Q: The target is an archaeal Trm112 family protein: MCKLKYRLMDILACPMCRNFPLRLIVFSRDSRYSVKETMRCELYCSYHDGLIEQLKETNCKECYSFEITDGLLICQRCGRWYAIIDEIPIMLPDNFRDRKREREFVERWGDKIPPEILKTLSME

The starting binder is an antibody Fv: VH: EVQLVQSGAEVKKPGESLKISCRGSGYTGIFNFIGWVRQMPGKGLEWMGIILLDNSGTRYSPSFQGQVTISADKSINTAYLQWSSLKASDTAMYYCARMVYLGFGAYWYMEYWGQGTLVTVSS VL: DIQMTQSPSSLSASVGDRVTITCRASQSISSYLNWYQQKPGKTPKLLIYAASKLQSGVPSRFSGSGSGTDFTLTISSLQPEDFATYYCQQTDELLQFSFGQGTKVEIK

Predicted complex (target, then binder):
Amino acid sequence: MCKLKYRLMDILACPMCRNFPLRLIVFSRDSRYSVKETMRCELYCSYHDGLIEQLKETNCKECYSFEITDGLLICQRCGRWYAIIDEIPIMLPDNFRDRKREREFVERWGDKIPPEILKTLSME
Amino acid sequence: EVQLVQSGAEVKKPGESLKISCRGSGYTGIFNFIGWVRQMPGKGLEWMGIILLDNSGTRYSPSFQGQVTISADKSINTAYLQWSSLKASDTAMYYCARMVYLGFGAYWYMEYWGQGTLVTVSS
Amino acid sequence: DIQMTQSPSSLSASVGDRVTITCRASQSISSYLNWYQQKPGKTPKLLIYAASKLQSGVPSRFSGSGSGTDFTLTISSLQPEDFATYYCQQTDELLQFSFGQGTKVEIK
Repeated sequence: MCKLKYRLMDILACPMCRNFPLRLIVFSRDSRYSVKETMRCELYCSYHDGLIEQLKETNCKECYSFEITDGLLICQRCGRWYAIIDEIPIMLPDNFRDRKREREFVERWGDKIPPEILKTLSME
Repeated sequence: EVQLVQSGAEVKKPGESLKISCRGSGYTGIFNFIGWVRQMPGKGLEWMGIILLDNSGTRYSPSFQGQVTISADKSINTAYLQWSSLKASDTAMYYCARMVYLGFGAYWYMEYWGQGTLVTVSS
Repeated sequence: DIQMTQSPSSLSASVGDRVTITCRASQSISSYLNWYQQKPGKTPKLLIYAASKLQSGVPSRFSGSGSGTDFTLTISSLQPEDFATYYCQQTDELLQFSFGQGTKVEIK
């Protein structure tokens, strides 16, 4: 099973509008892995939330020590959101979204979502 | 290895119903998308629609909306294409294919194809 | 609806020739274009995705280029096994993945 790293966000685009990068909000992560080698992101660093070209330094050793288990991806262009559940980004076009699973996700993580963002998720 | 096995050739009369199948094996991805393509005799490939086996969500090409039904049985990893009343113009080869959705730029492509099901509708 | 028009409809070429097939979209599709090969009586096979990315196992004599509305599939040195019909497919219009009409390549 591949472990979900922050670096994956450097390649993910919105399945509907294809905007890149997506904004990442982490709800849960593990930090139990030793880190020997790292690779700097090419375009976007989701750990520091900034474009690589605008960042002088990135703490990639610290970044690689984390594995994301649960979180939220937000397309800032169209406003759509995508859950990360058990290390899997649920990147589905609208026609294939599972609304029951999405309601369960929002119910489980609602207290970790800023109220302004939570209100936006509920309107979807 | 990903494999898609389609049901055998069919010879039918106009007005009859038909359901053909596409059974997958060897799939290791998170979501199992199957696309359907029609190829009429001597003609090119035509996009029909797509299904996510996981939840039976579908999207049809406008040309095929209301003309066929795309469905699935995820317990046996199978997609179906169904007609309630066949027409002679439905004579064609029908392909299913495993769709790949690539998060890198949200690309879609048809990586693995079934062998095709020939449907002949004649009076 | 995005219409895909291929040129030429057919061509004849000799083994070793450089073959070029074009595909034009009715509107910009960025790089959301695939190329497929279908040999006579056989199932289609993916060659190129994302306009220029070569699928694993496809010989390096195949290449794709272009973006926007104009796309090209090139076979740098035509081989006998390349006798087939080639299709482009756009994937810019989400879940409406229309094909071009095809280009038949015949070995002279």

Where do they meet?

A: Mostly on two stretches of target loop. One spans L12 to R18, next to the helical I11; the other spans I88 to R97 and offers hydrophobic side chains such as I90, L92 and F96. Target residues have no prefix, while the binder's heavy and light chains take H: and L:, each numbered sequentially. All structures and binding effects here are computed, and none is measured.

Q: What does H:I50->D do to the starting design, our initial parent?

A: It ranks worse. H:I50, in CDR-H2, rests against F96, and with aspartate there is no reliable model of the complex. A charge is probably a poor partner for that aromatic ring.

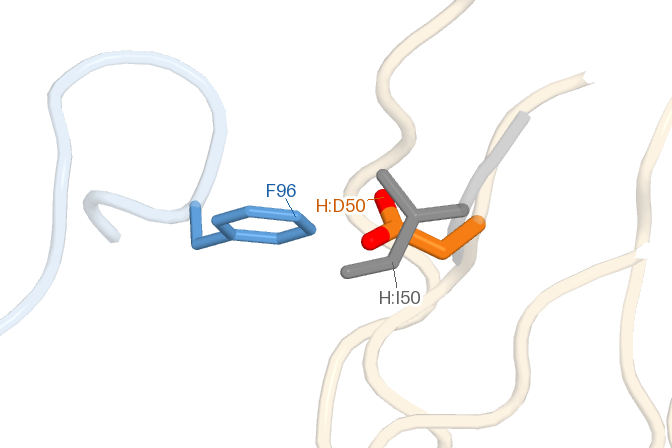
H:I50->D beside F96, with the old side chain gray, the new one orange and target residues blue. In every panel, a dashed line is a polar contact in that particular model; the text counts only contacts that most of the models share.

Q: And L:D92->Y, in CDR-L3?

A: This design is predicted to bind more tightly and becomes the parent. The aspartate's salt bridge to R18 goes, while the hydrogen bond from the binder's backbone to R18 stays. The salt bridge seems dispensable, though the contacts don't explain the gain.

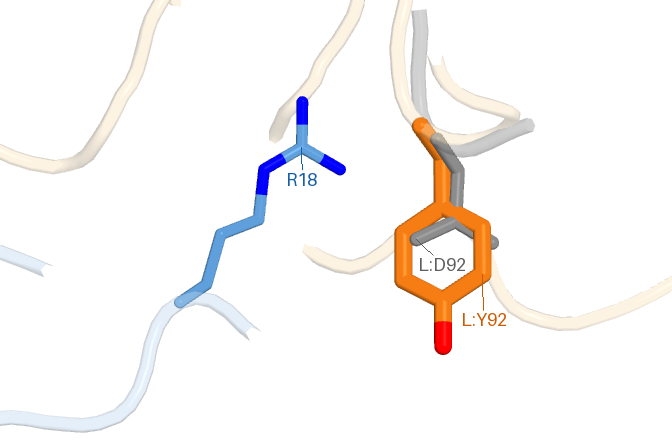
L:D92->Y beside R18.

Q: What about H:F31->R, in CDR-H1?

A: The predicted effect is strongly negative. The phenylalanine lies against I90 and L92, whereas the arginine design cannot be placed on the target with confidence. These aliphatic side chains likely need a nonpolar cover and offer nothing to offset a charge.

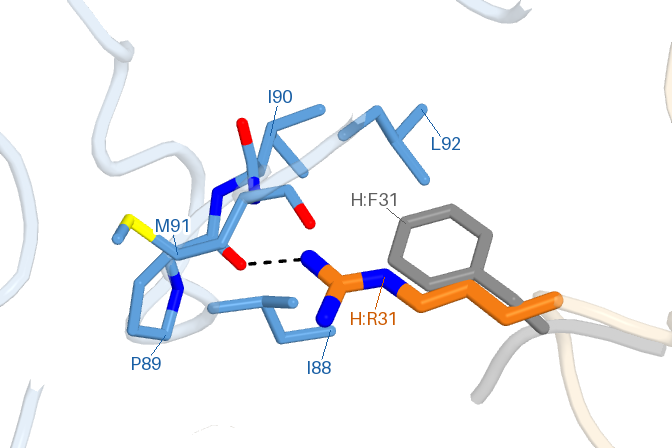
H:F31->R with I88, P89, I90, M91 and L92.

Q: How does L:Y32->E fare in CDR-L1?

A: It ranks worse. Glutamate touches R18 as tyrosine does and adds a salt bridge; L:Y92 also settles against R18, and H:Y101 hydrogen-bonds to the M91 backbone. However, H:G103 loses its backbone bond with A13, and H:A106 loses both its bond and its packing with R18. The disturbance to CDR-H3 may outweigh the new charge pair.

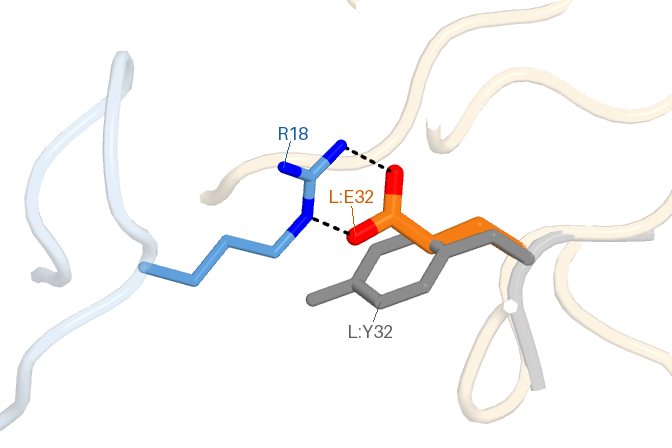
L:Y32->E next to R18.

Q: What happens with H:L52->M and H:A106->D together?

A: The design is predicted to bind much more weakly. In the parent, H:L52 of CDR-H2 contacts L92 and F96, while H:A106 of CDR-H3 touches R18 and bonds to it through its backbone. The pair yields no dependable pose, so neither the more flexible methionine nor the new charge can be singled out.

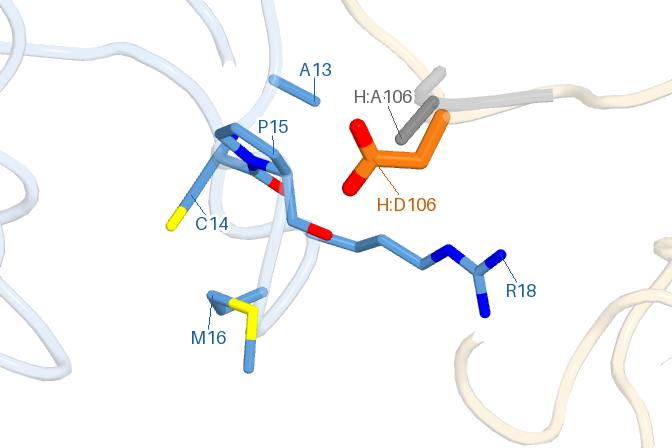
H:A106->D laid onto the parent's pose, with A13, C14, P15, M16 and R18.

Q: And L:Y92->F with L:L95->G, both in CDR-L3?

A: The predicted effect is negative. Phenylalanine keeps the backbone bond to R18, but glycine gives up the leucine's contacts with N95 and F96. H:R59 also stops packing against N95, while H:Y101 gains a bond to the M91 backbone. The missing leucine side chain is the likelier cause, although this design cannot separate the mutations.

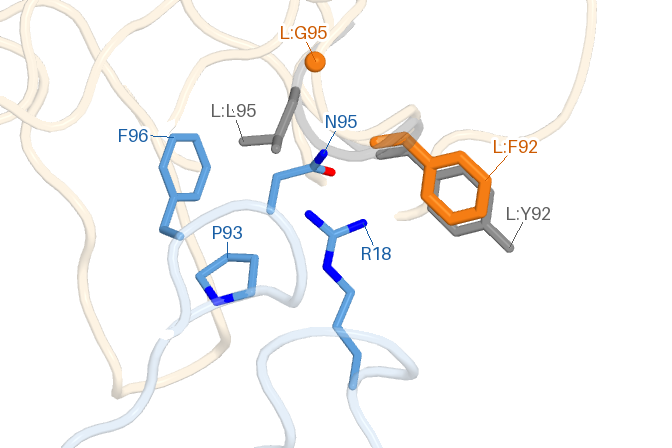
L:L95->G and L:Y92->F with R18, P93, N95 and F96.

Q: What does L:L94->D do in the same loop?

A: It ranks far worse. Leucine sits against M16 and R18, and aspartate leaves the binding geometry unresolved. Despite the nearby positive charge, this spot seems to favor a nonpolar group, which suits methionine and the hydrocarbon stem of arginine.

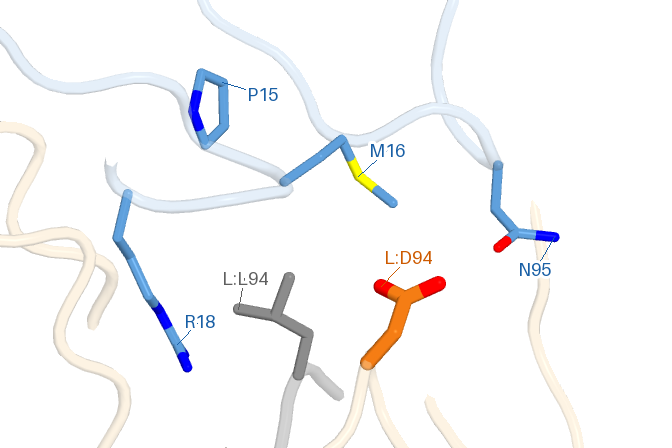
L:L94->D with P15, M16, R18 and N95.

Q: How about H:F104->A, in CDR-H3?

A: It ranks better and is carried forward. Alanine still touches I11, as the ring does, and neighboring H:G105 gains a backbone-to-backbone hydrogen bond with I11. Less bulk may let the main chains approach closely enough to pair.

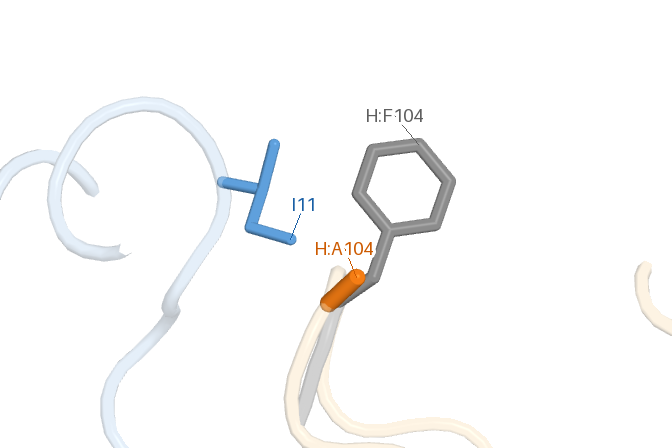
H:F104->A beside I11.

Q: And L:L95->V?

A: This design is predicted to bind more weakly. Valine keeps the F96 contact but no longer reaches N95, and the bond between H:G105 and I11 disappears. Together with the glycine design, this suggests that leucine's length matters here.

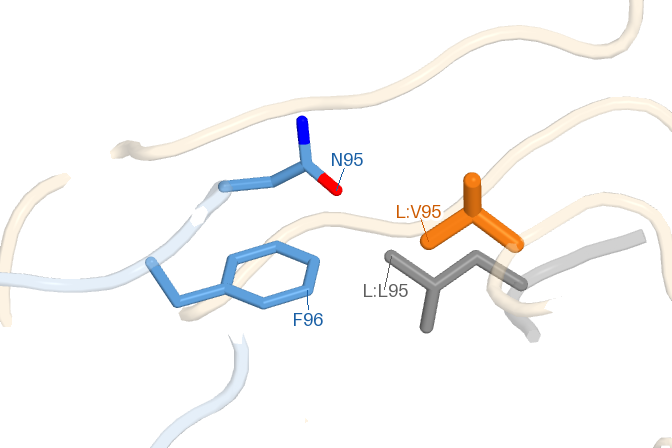
L:L95->V with N95 and F96.

Q: What comes of H:G103->L, in CDR-H3?

A: The predicted effect is positive, making this the new parent. Glycine offers a backbone bond with A13; in this model, leucine instead lies against L12. H:Y101 trades its P15 contact for a hydrogen bond to the M91 backbone. The added side chain plausibly covers hydrophobic surface that glycine cannot.

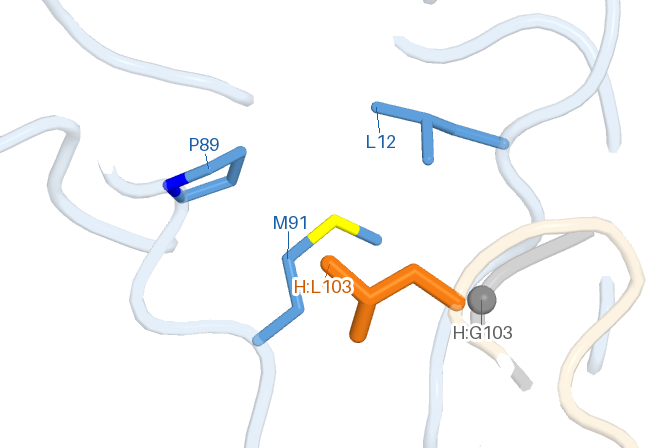
H:G103->L with L12, P89 and M91.

Q: What about H:I30->V, in CDR-H1?

A: It ranks about the same, so the parent stays. Both side chains contact I88, and isoleucine's extra carbon appears to add little.

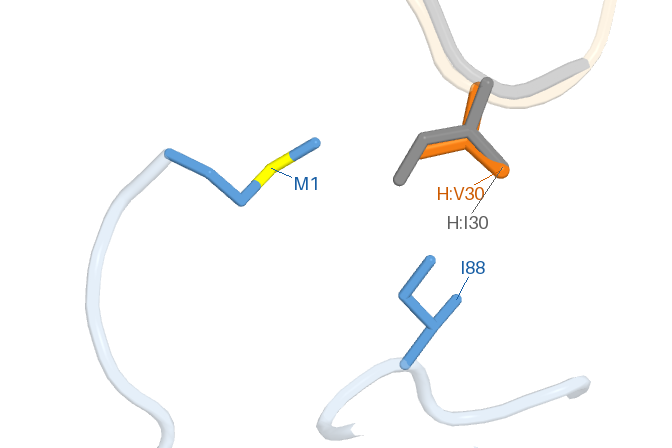
H:I30->V with M1 and I88.

Q: And L:Y92->P?

A: It ranks worse. The backbone bond to R18 survives and L:L95 gains contact with P93, but H:A106 loses its bond to R18 and L:L94 leaves M16. Proline's constrained backbone may reshape CDR-L3 at its neighbors' expense.

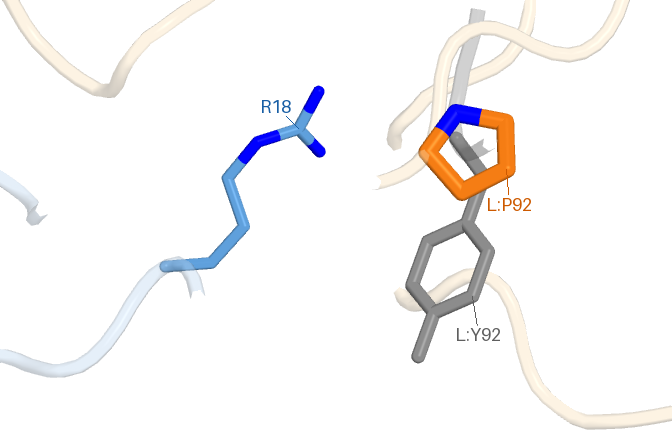
L:Y92->P next to R18.

Q: What happens when H:Y101->L, in CDR-H3, accompanies L:T91->D, in CDR-L3?

A: The design is predicted to bind more tightly, and both mutations are kept. Leucine lacks the tyrosine's bond to the M91 backbone and only grazes P15, M91 and P93. Aspartate retains the threonine's backbone bond to R18. Elsewhere, the H:T58 backbone gains a bond to N95, and H:L103 reaches M91. A better overall fit or a negative charge near R18 could contribute, but neither mutation can be credited alone.

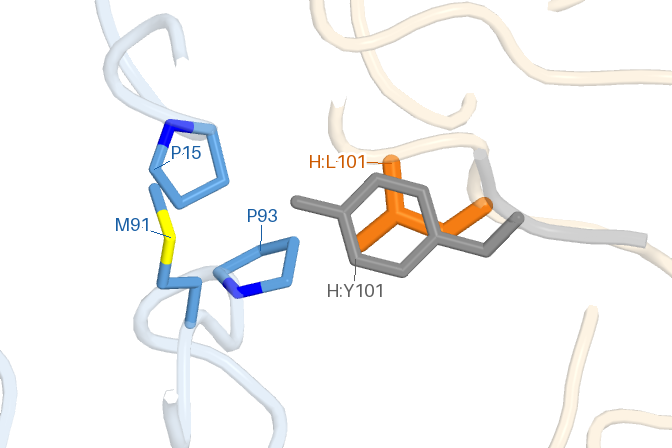
H:Y101->L with P15, M91 and P93.

Q: How does H:L52->Y fare?

A: The predicted effect is neutral, and leucine stays. In this parent it contacts only F96, while tyrosine reaches L92 as well. The position seems to have room for a ring without benefiting from the extra contact.

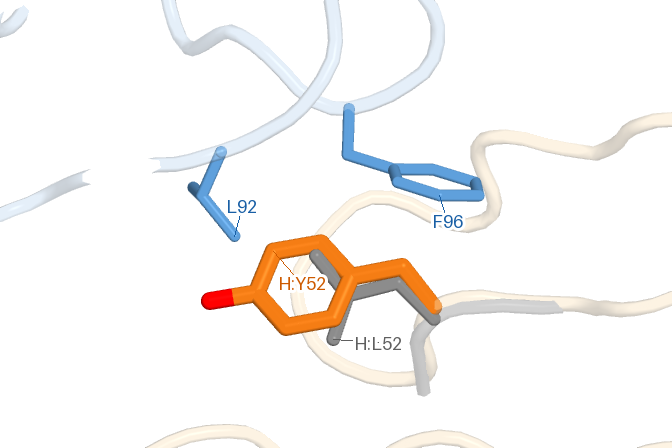
H:L52->Y with L92 and F96.

Q: And L:Y92->F by itself?

A: The ranking is essentially unchanged, so tyrosine is retained. Either residue bonds to R18 through its backbone, suggesting that the hydroxyl is unnecessary. This also points toward L:L95->G as the trouble in the earlier pair, though the parent differs.

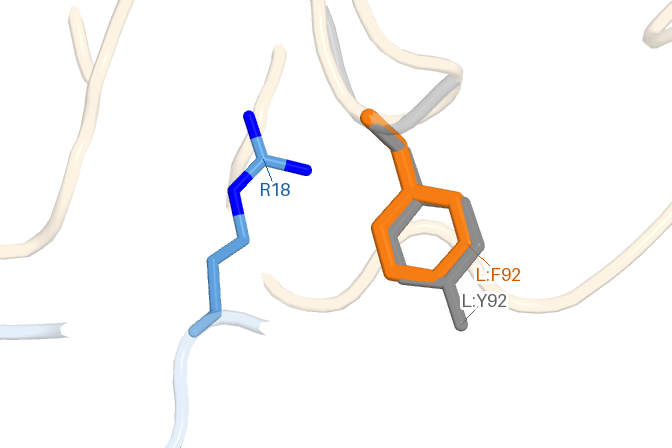
L:Y92->F beside R18.

Q: What about H:F33->W, in CDR-H1, with H:T58->N, in CDR-H2?

A: The design is predicted to bind more weakly. Tryptophan keeps the phenylalanine's contacts with L92 and F96 and adds P93. Asparagine loses the threonine's backbone bond to N95 and merely brushes N95 and F96. Packing is also lost between H:I50 and F96, H:R59 and N95, and H:W108 and P93. The larger ring may crowd out its neighbors, but either mutation could be responsible.

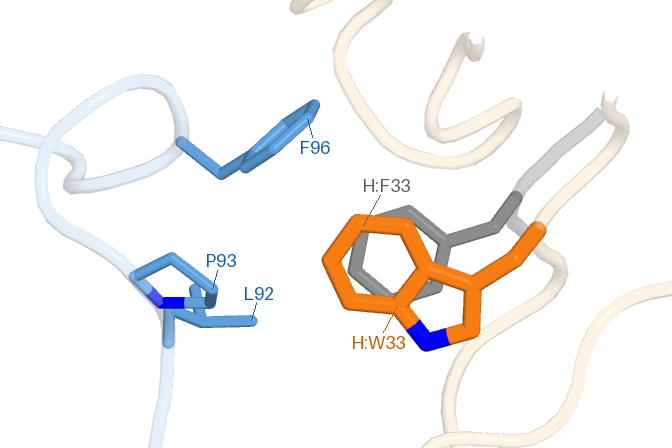
H:F33->W with L92, P93 and F96.

Q: And H:F33->N?

A: It ranks far worse. With a small polar amide replacing the ring that spans L92 and F96, no convincing complex emerges. Hydrophobic coverage of this patch is probably central to the interface.

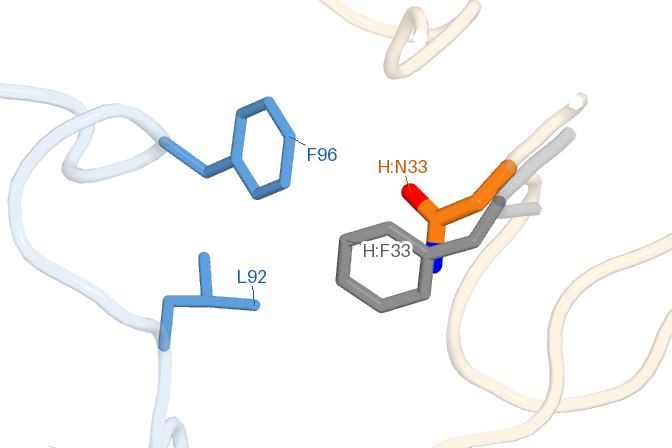
H:F33->N with L92 and F96.

Q: Which design is best overall?

A: The one combining L:D92->Y, H:F104->A, H:G103->L, H:Y101->L and L:T91->D. It ranks far better than the start, and its predicted interface is moderately confident. In its model, H:L103 contacts L12 and M91 and also makes the backbone bond with A13 first seen with glycine.

Its sequence is: VH: EVQLVQSGAEVKKPGESLKISCRGSGYTGIFNFIGWVRQMPGKGLEWMGIILLDNSGTRYSPSFQGQVTISADKSINTAYLQWSSLKASDTAMYYCARMVLLLAGAYWYMEYWGQGTLVTVSS VL: DIQMTQSPSSLSASVGDRVTITCRASQSISSYLNWYQQKPGKTPKLLIYAASKLQSGVPSRFSGSGSGTDFTLTISSLQPEDFATYYCQQDYELLQFSFGQGTKVEIK

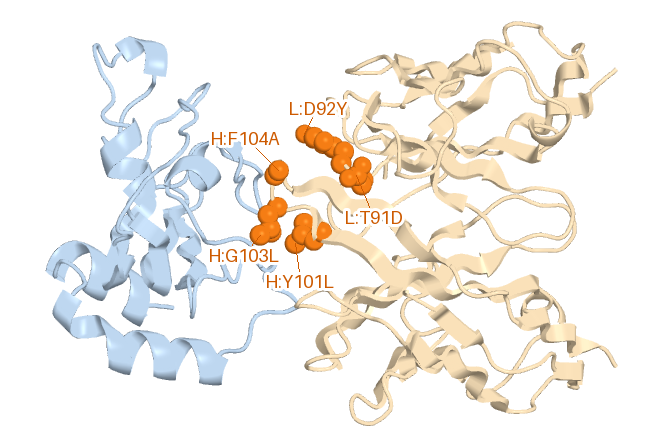
The whole final complex, with the target pale blue, the binder pale orange and side chains that differ from the start as orange spheres.

Q: So what does this target want from a binder?

A: The predictions favor hydrophobic cover over I90, L92 and F96: phenylalanines at H:31 and H:33, isoleucine at H:50, and a leucine at L:95 long enough to reach N95 too. H:N55, H:T58 and H:R59 add hydrogen bonds around this patch. There is some freedom at H:30, which accepts isoleucine or valine, and at H:52, which accepts leucine or tyrosine.

Along I11 to A13, they favor leucine at H:103 and a small residue at H:104, with CDR-H3 pairing backbone to backbone with the target. Around R18, they favor hydrogen bonds from the binder's backbone, packing from L:Y32 and L:L94, and an aromatic residue at L:92. H:L101 and L:D91 are supported only as a pair.

They disfavor charged or small polar replacements in the hydrophobic cover, shortening L:L95, and proline at L:92. Nor is an acid near R18 a dependable gain: at L:32 it ranks worse despite forming a salt bridge, and at L:94 it ranks far worse.